Changing an antibody interface against a DUF3310 domain-containing protein

The target is a DUF3310 domain-containing protein: MSVLDVQHGGDHYKGEALQPWEIINANKLDFYEGNALKYLLRHKSKNGAEDIDKAIHYLEAIKEFRYGK

The starting antibody Fv is: VH: EVQLVESGGGLVKPGGSLKLSCAASGFTLNKYWMSWVRQSPEKRLEWVATIFEGDDDTYYPDSVKGRFTISRDNAKNTLYLQMSSLRSDDTAIYYCTRHRPYSQDLAYWGQGTILTVSS VL: DIVVTQSPKFMSTSAGDRVSITCKARQDIYRLLNWYQQKPGQSPKLLIYRASTRQTGVPDRFTGSGSGTDFTLTISSVQSEDVADYFCQQAYSFNTTFGAGTKLELK

Predicted starting complex, target first:
């Protein structure tokens, strides 16, 4: 709880944040995992709720093709 | 209806540069993921570039990274592939493709334009 | 990169025959395998996506099956217009890759 209250430099962290491609490559994410991450990381600066809907779509696709749900 | 028409292919010497165009009609180009796929004289298919819908996020395989740049002009509804440092193994038919939504599935293909890299 | 291997390379058959083309991936790609048809002088055309879903306008005689690493495209009764090259594509990774192709001819 208190860890989540610690501010780590706000805008400065944005300039030093890992790019989606770095995380995708380092963790060998597939196309669906990688796109879910991309839309999750960009929604505040791009398309808002629409990007969240896209991220959810990719997550639901993963449930279907990997887990049969 | 949906049409993709590639142009700009030709004969180029090794080390040269060329820009391909793909005119899109029947849809708004920047609302879809678009890719370039090439086919060698041996008929091997190889994906070479993708541009995401809505913005300029792009990605490439290592074979062309740093040499090829995918871009678009939304006012002209046209996709581009700028190629540089061309090599003989870049010789191919280059196809413009539109993805099925949310996937790597290439639902629409143009007729292709031929690039020949030869001395 | 995820290699996908197609067989056979070449197939000669008679009209009305049932034919099958296989595609094997070197790792589990679940159902994320597509099939394309390329008729002579034409660009590729999407036939099947997600292993078994026919693209709009594709005749019922084209059937895709399989999951995991082993996939099959079956043509239940070959027609003369089915003379073409057929390619599989793994659609699982960002670096999507294609099989080397299978050429289908009629005797």
């Amino acid at each position: 709880m208190s860890v989540l209250d610690v501010q780590h430099g706000g805008d400065h962290y944005k300039g030093e944040a890992l790019q989606p491609w770095e995380i995708i490559n380092a963790n060998k994410l597939d196309f669906y995992e990688g796109n879910a991450l991309k839309y999750l990381l960009r929604h505040k600066s791009k398309n808002g709720a629409e990007d969240i809907d896209k991220a959810i779509h990719y997550l639901e696709a993963i449930k279907e093709f990997r887990y049969g749900k | 209806e949906v049409q993709l028409v590639e142009s700009g292919g030709g004969l180029v010497k090794p080390g040269g540069s060329l820009k391909l165009s793909c005119a899109a009609s029947g849809f708004t180009l920047n609302k879809y993921w678009m890719s370039w796929v090439r086919q060698s004289p041996e008929k091997r298919l190889e994906w070479v570039a993708t541009i995401f819908e809505g913005d300029d996020d792009t990605y490439y395989p290592d074979s062309v990274k740093g040499r090829f740049t995918i871009s678009r002009d939304n006012a002209k509804n046209t996709l581009y592939l700028q190629m540089s440092s061309l090599r003989s193994d870049d010789t191919a038919i280059y196809y413009c493709t539109r993805h099925r939504p949310y996937s790597q599935d290439l639902a629409y293909w143009g007729q292709g334009t031929i690039l020949t890299v030869s001395s | 990169d995820i290699v996908v291997t197609q067989s056979p390379k070449f197939m000669s058959t008679s009209a009305g025959d049932r034919v099958s083309i296989t595609c094997k991936a070197r790792q589990d790609i679940y159902r994320l395998l597509n099939w394309y048809q390329q008729k002579p002088g034409q660009s590729p055309k999407l036939l099947i996506y997600r292993a078994s879903t026919r693209q709009t306008g594709v005749p019922d005689r084209f059937t895709g099956s399989g999951s995991g690493t082993d996939f099959t495209l079956t043509i239940s009764s070959v027609q003369s217009e089915d003379v073409a090259d057929y390619f599989c594509q793994q659609a699982y990774s960002f670096n999507t890759t294609f099989g080397a192709g299978t050429k289908l001819e009629l005797k």

Every structure and binding outcome described here is a computational prediction, not a measurement.

The first mutant is H:Y59L + L:R31N (H: and L: mark the heavy and light chains, each numbered sequentially; target residues have no prefix). H:Y59, in CDR-H2, rests against W21, while L:R31, in CDR-L1, only grazes E64 and F65. Predicted binding is stronger, and the mutant becomes the parent sequence. The leucine still meets W21 and the asparagine brushes F65. These similar contacts do not explain the gain or show which replacement supplies it.

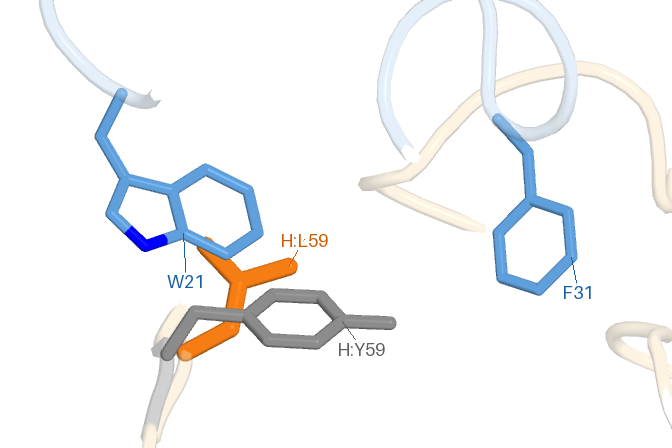
H:Y59L near W21 and F31, with the old side chain in gray, the new one in orange and target residues in blue. In every panel, a dashed line is a polar contact in that particular model; the text follows the consensus of the predictions, so the two can differ.

H:Y102N alters a CDR-H3 tyrosine that lies against K54, H57 and Y58. The mutant scores far below the parent sequence and is dropped. Asparagine still touches H57 and Y58, even hydrogen bonding to the latter, but loses K54. A small amide probably cannot replace the broad surface of a ring.

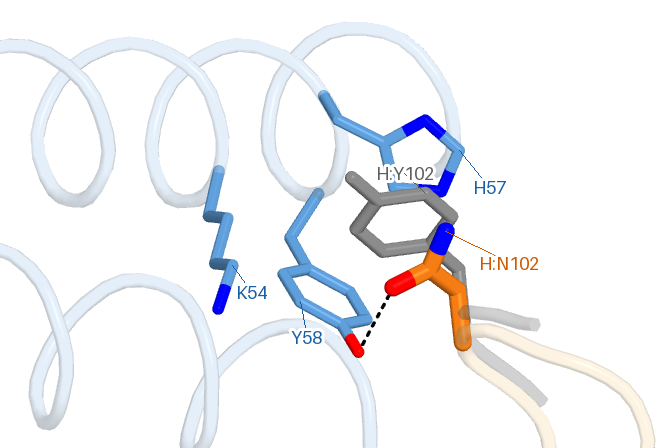
H:Y102N with target residues K54, H57 and Y58.

In CDR-H2, H:D57W replaces an aspartate that lies against K38 and forms salt bridges with K38 and R42. Predicted affinity falls, so the aspartate stays. Tryptophan touches V6, I24 and K38, but the antibody shifts: H:L59 loses W21, and L:F94 loses W21 and N35. Accommodating the bulky indole may cost more than its new contacts return.

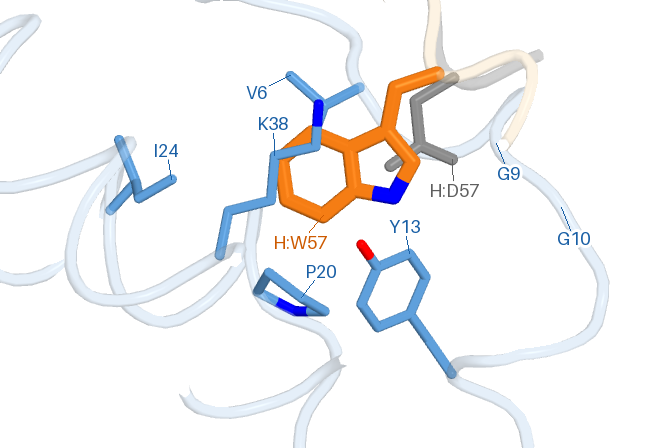
H:D57W with V6, I24, K38 and nearby target residues, the old binder overlaid on the new pose.

H:D55Y + L:L32F changes a CDR-H2 aspartate paired with K38 and a CDR-L1 leucine nestled against Y32 and F65. The pair is predicted to be very harmful and is discarded. Phenylalanine keeps the leucine's partners, while tyrosine meets K46 instead of K38. H:F52 and H:D57 also lose their hold on K38, and L:Y30 its hydrogen bond to R66, although L:Y92 gains F65. Either larger side chain could be disturbing its neighbors.

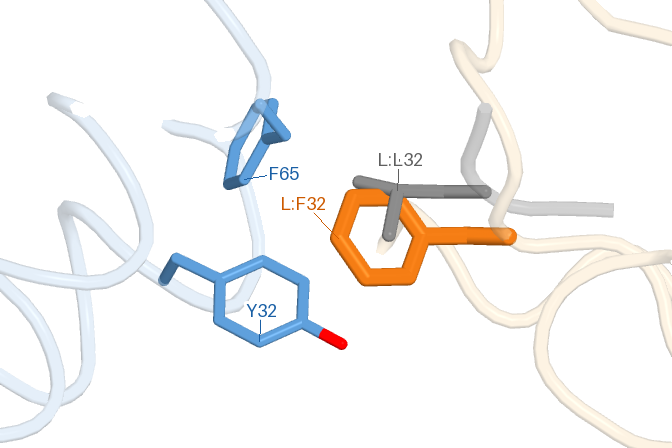
L:L32F with target residues Y32 and F65.

H:Y102A + L:A91L removes the ring that meets K54, H57 and Y58 and enlarges a CDR-L3 alanine in faint contact with Y32. This mutant is predicted to bind much worse and is not kept. The new alanine reaches only Y58, and the leucine merely skims F31 and Y32. Given the asparagine result, the missing ring is the likely cause, though L:A91L may contribute.

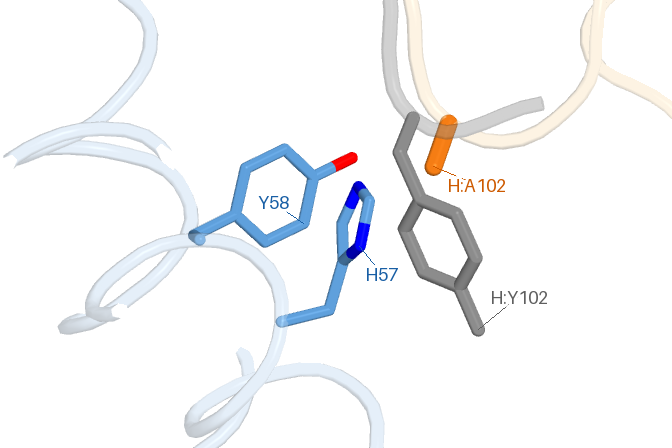
H:Y102A with H57 and Y58, the old binder overlaid on the new pose.

L:Y92L replaces a CDR-L3 tyrosine that leans on D30, hydrogen bonds to D30 and R66, and makes a backbone-to-backbone hydrogen bond with F31. Predicted affinity rises, and this becomes the parent sequence. Leucine keeps the backbone bond and the D30 contact and adds F65, while L:F94 loses N35. Nonpolar contact with F65 may be worth more than the lost hydrogen bonds, since exposed polar groups can bond to water instead.

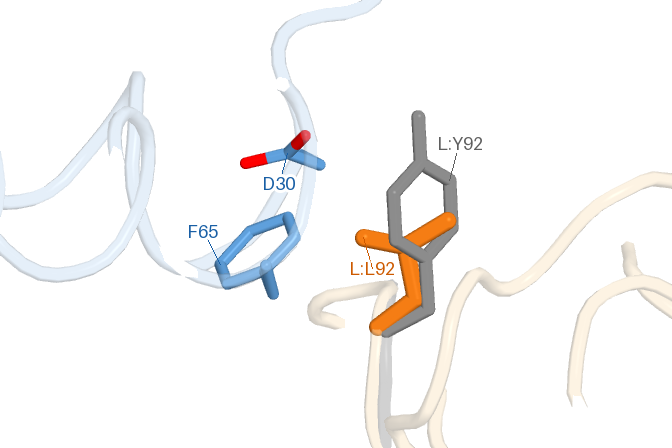
L:Y92L with D30 and F65, the old binder overlaid on the new pose.

H:L59Y + H:Y102F restores tyrosine where the leucine now has no consistent contact, and takes the hydroxyl off the ring facing K54, H57 and Y58. Predicted binding is about the same, so the parent sequence stands. Phenylalanine keeps those partners, suggesting that the ring matters more than its hydroxyl. H:Y59 finds no stable partner, and H:F52, H:D57 and L:F94 lose contact with W21.

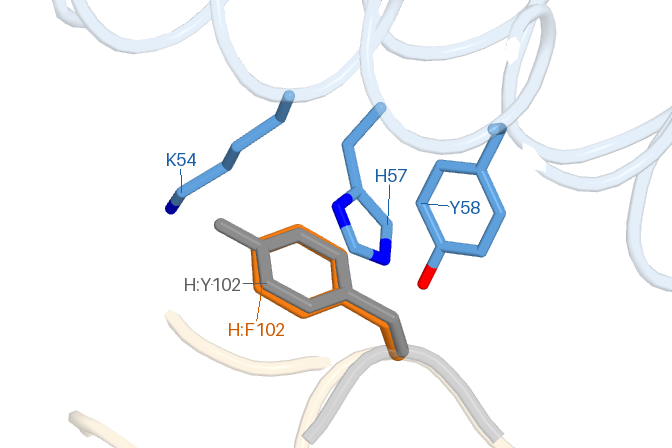
H:Y102F with target residues K54, H57 and Y58.

H:Q104P puts proline in place of a CDR-H3 glutamine that rests on F31. Predicted affinity falls steeply, and glutamine is retained. Proline still touches F31, but H:Y102 loses H57, and H:F52 and H:D55 lose K38, despite new contacts with Y58. Proline restricts the backbone and lacks an amide hydrogen, so it probably distorts the loop that presents H:Y102.

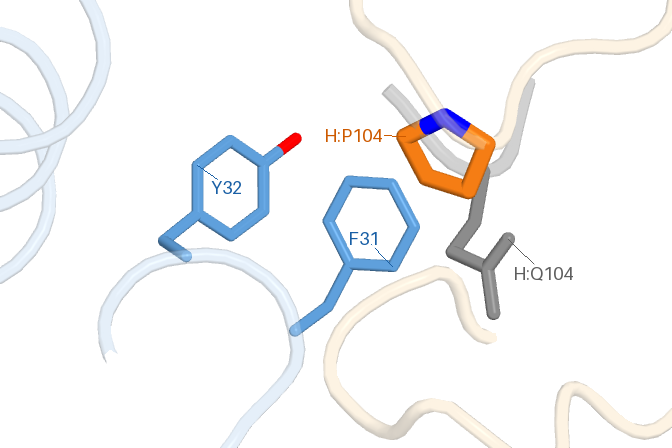
H:Q104P with target residues F31 and Y32.

H:W33D exchanges a CDR-H1 tryptophan lying against F31 and N35 for aspartate. The mutant scores above the parent sequence and takes its place. Aspartate only brushes F31 and Y58; elsewhere, H:D55 settles against R42 and H:F52 loses K38. The contacts offer no clear explanation, though removing a bulky side chain may let the neighboring CDR-H2 sit more comfortably.

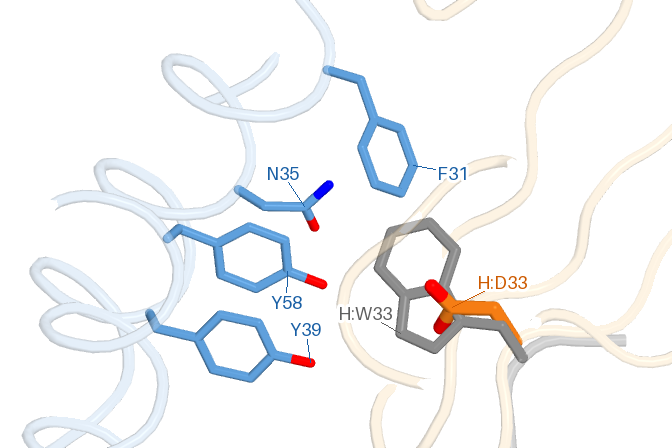
H:W33D with target residues F31, N35, Y39 and Y58.

H:D33Q + H:F52H changes that aspartate, in light contact with F31 and Y58, and the CDR-H2 phenylalanine against W21. Predicted affinity holds roughly level, and neither replacement is adopted. Glutamine reaches F31, while histidine leaves W21 and only grazes F31, N35 and K38. H:D55 also loses its salt bridge to K38. Small gains and losses may be canceling.

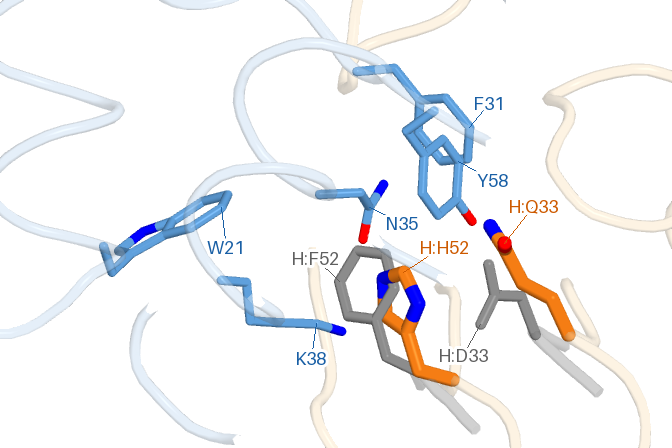
H:D33Q + H:F52H with target residues W21, F31, N35, K38 and Y58.

H:L59N makes a polar residue of the leucine, which in the current parent sequence touches W21. The replacement is predicted to be harmless but brings no gain, so leucine stays. Asparagine meets W21 too, suggesting that this position does not need a hydrophobic side chain.

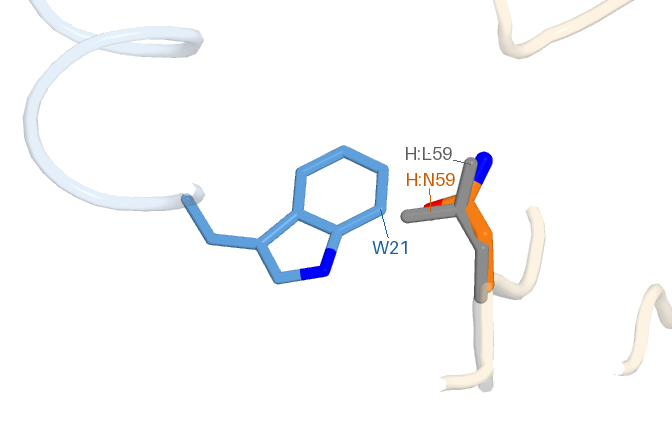
H:L59N with target residue W21.

L:F94H alters a CDR-L3 phenylalanine surrounded by W21, I24, D30, F31 and G34. Predicted binding is weaker, and the mutant is set aside. Histidine keeps W21, D30 and F31 but misses I24 and G34. CDR-H2 also loses links to W21, Y39 and K38, although H:F52 gains F31. A smaller, more polar ring probably fills this largely hydrophobic site less well.

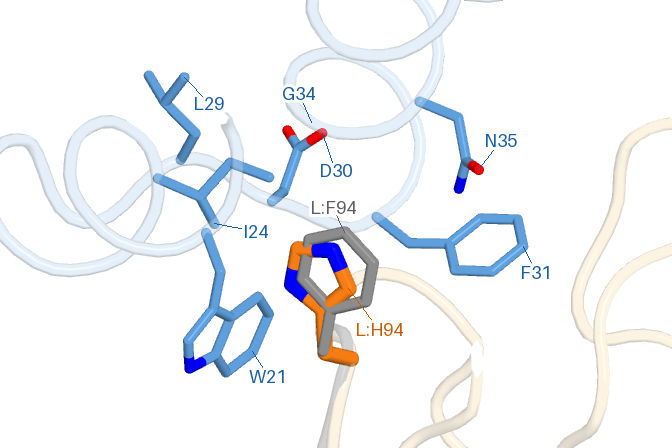
L:F94H with target residues W21, I24, D30, F31, G34 and their neighbors.

L:N31V replaces the asparagine that skims F65. The mutant scores about even with the parent sequence and is not carried forward. Valine makes fuller contact with F65, and L:R50 gains a salt bridge to E64, while H:D55 sits less closely against R42. Extra contact at this apparently peripheral position seems to add little.

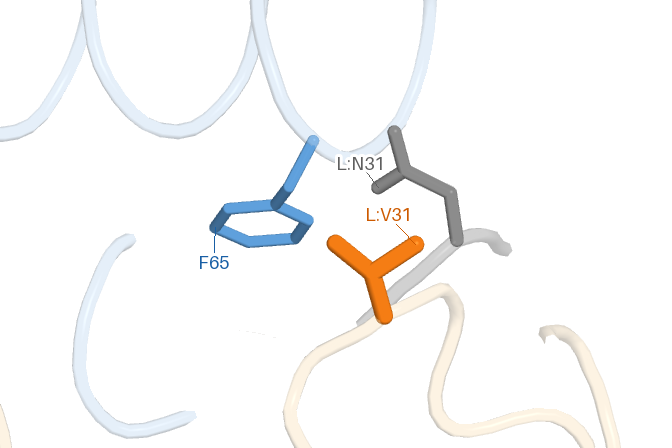
L:N31V with target residue F65.

H:D57Y returns to an aspartate that now lies against W21 and hydrogen bonds to it. Predicted binding is essentially unchanged, so the parent sequence remains. Tyrosine trades the hydrogen bond for contact with P20, W21 and K38. Neither charge nor small size appears essential here; the earlier tryptophan, tested in a different parent sequence, may have had an awkward size or shape.

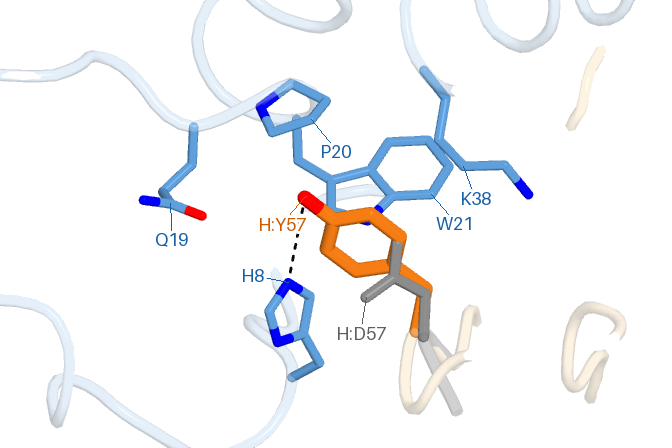
H:D57Y with P20, W21, K38 and nearby target residues, the old binder overlaid on the new pose.

L:L32D puts a charge in place of the leucine against Y32 and F65. The mutant is predicted to bind worse, and leucine is kept. Aspartate touches and hydrogen bonds to Y32 but loses F65, which L:N31 and L:R50 now contact. Stripping water from a carboxylate beside aromatic rings likely costs more than the hydrogen bond repays.

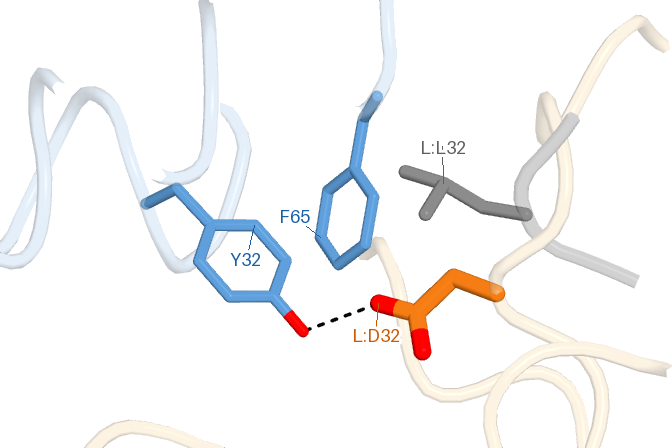
L:L32D with target residues Y32 and F65.

H:D33N + H:D56N neutralizes one aspartate that brushes F31 and Y58 and another, in CDR-H2, with no regular partner. Predicted affinity hardly moves, and the pair is not adopted. The asparagines reproduce the same sparse contacts. The earlier gain from H:W33D therefore seems to owe more to removing tryptophan than to adding a charge.

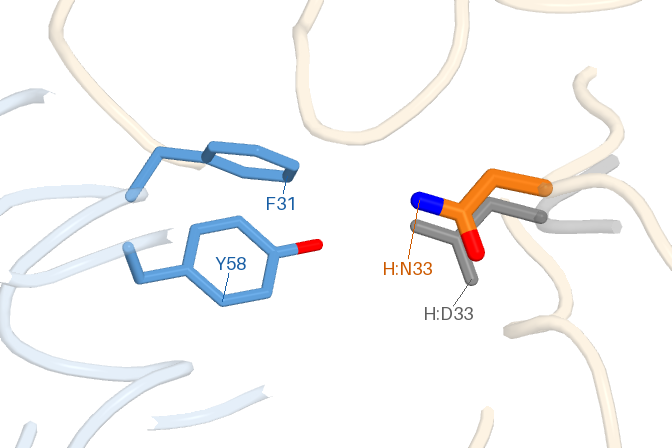
H:D33N with target residues F31 and Y58.

H:D55E + L:R50S lengthens the aspartate that forms salt bridges with K38 and R42 and shortens a CDR-L2 arginine with no lasting contact. The mutant scores on a par with the parent sequence, which is retained. Glutamate meets K46 instead, serine stays clear of the target, and H:F52 gains F31. Those particular salt bridges thus appear dispensable, perhaps because an acidic group remains near this basic patch.

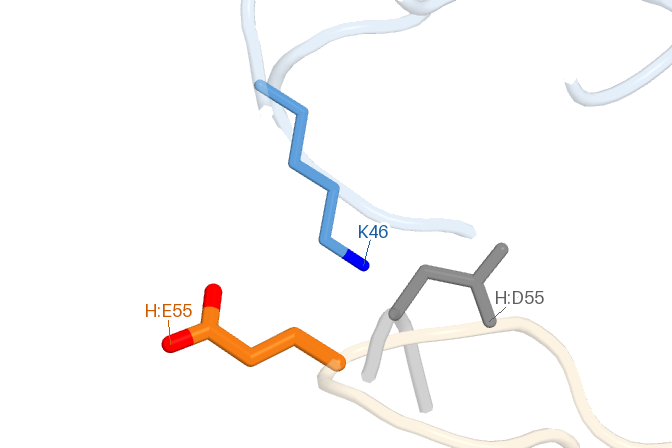
H:D55E with K46, the old binder overlaid on the new pose.

L:Y30Q + L:N31V changes a CDR-L1 tyrosine that lies along F65 and R66 and hydrogen bonds to R66, together with the asparagine grazing F65. Predicted binding is much the same, and the parent sequence is unchanged. Glutamine keeps both partners, bonding to the backbone of R66. Valine and L:R50 meet F65, while L:L92 loses it. Position L:30 seems able to do its job without a ring.

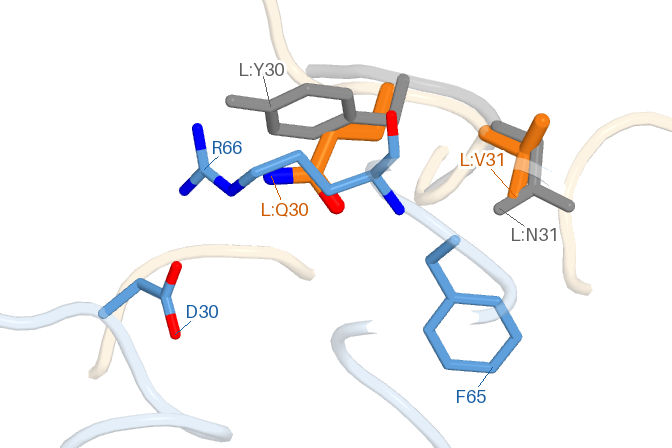
L:Y30Q + L:N31V with target residues D30, F65 and R66.

The best design carries H:W33D + H:Y59L + L:R31N + L:Y92L. It is predicted to bind far better than the starting antibody, with a confidently modelled interface.

Its sequence is: VH: EVQLVESGGGLVKPGGSLKLSCAASGFTLNKYDMSWVRQSPEKRLEWVATIFEGDDDTLYPDSVKGRFTISRDNAKNTLYLQMSSLRSDDTAIYYCTRHRPYSQDLAYWGQGTILTVSS VL: DIVVTQSPKFMSTSAGDRVSITCKARQDIYNLLNWYQQKPGQSPKLLIYRASTRQTGVPDRFTGSGSGTDFTLTISSVQSEDVADYFCQQALSFNTTFGAGTKLELK

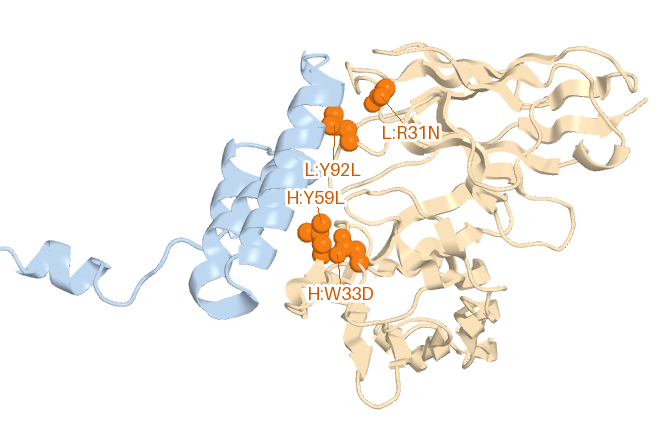
The final complex, with the target in pale blue, the binder in pale orange and side chains that differ from the start as orange spheres.

Against this target, the predictions favor a few well-fitted aromatic and hydrophobic side chains. H:102 wants a ring across K54, H57 and Y58, with tyrosine or apparently phenylalanine serving. L:94 prefers phenylalanine to histidine among W21, I24, F31 and G34. Leucine suits L:32, against Y32 and F65, and L:92, where it reaches F65 while the backbone bonds to F31. H:33 does better with a modest polar residue than with tryptophan.

CDR-H2 supplies the charge complement: H:E53 engages Y39 and K54, and H:D55 pairs with K38 and R42, though the exact pairing at H:55 looks flexible. H:57, H:59, L:30 and L:31 accept some variety, and extra contacts there need not improve predicted binding.

The predictions argue against small residues at H:102, proline at H:104, aspartate at L:32, tryptophan at H:57 and the combination H:D55Y + L:L32F. Above all, they favor preserving contact with the target's aromatic patches, even over gaining a new hydrogen bond.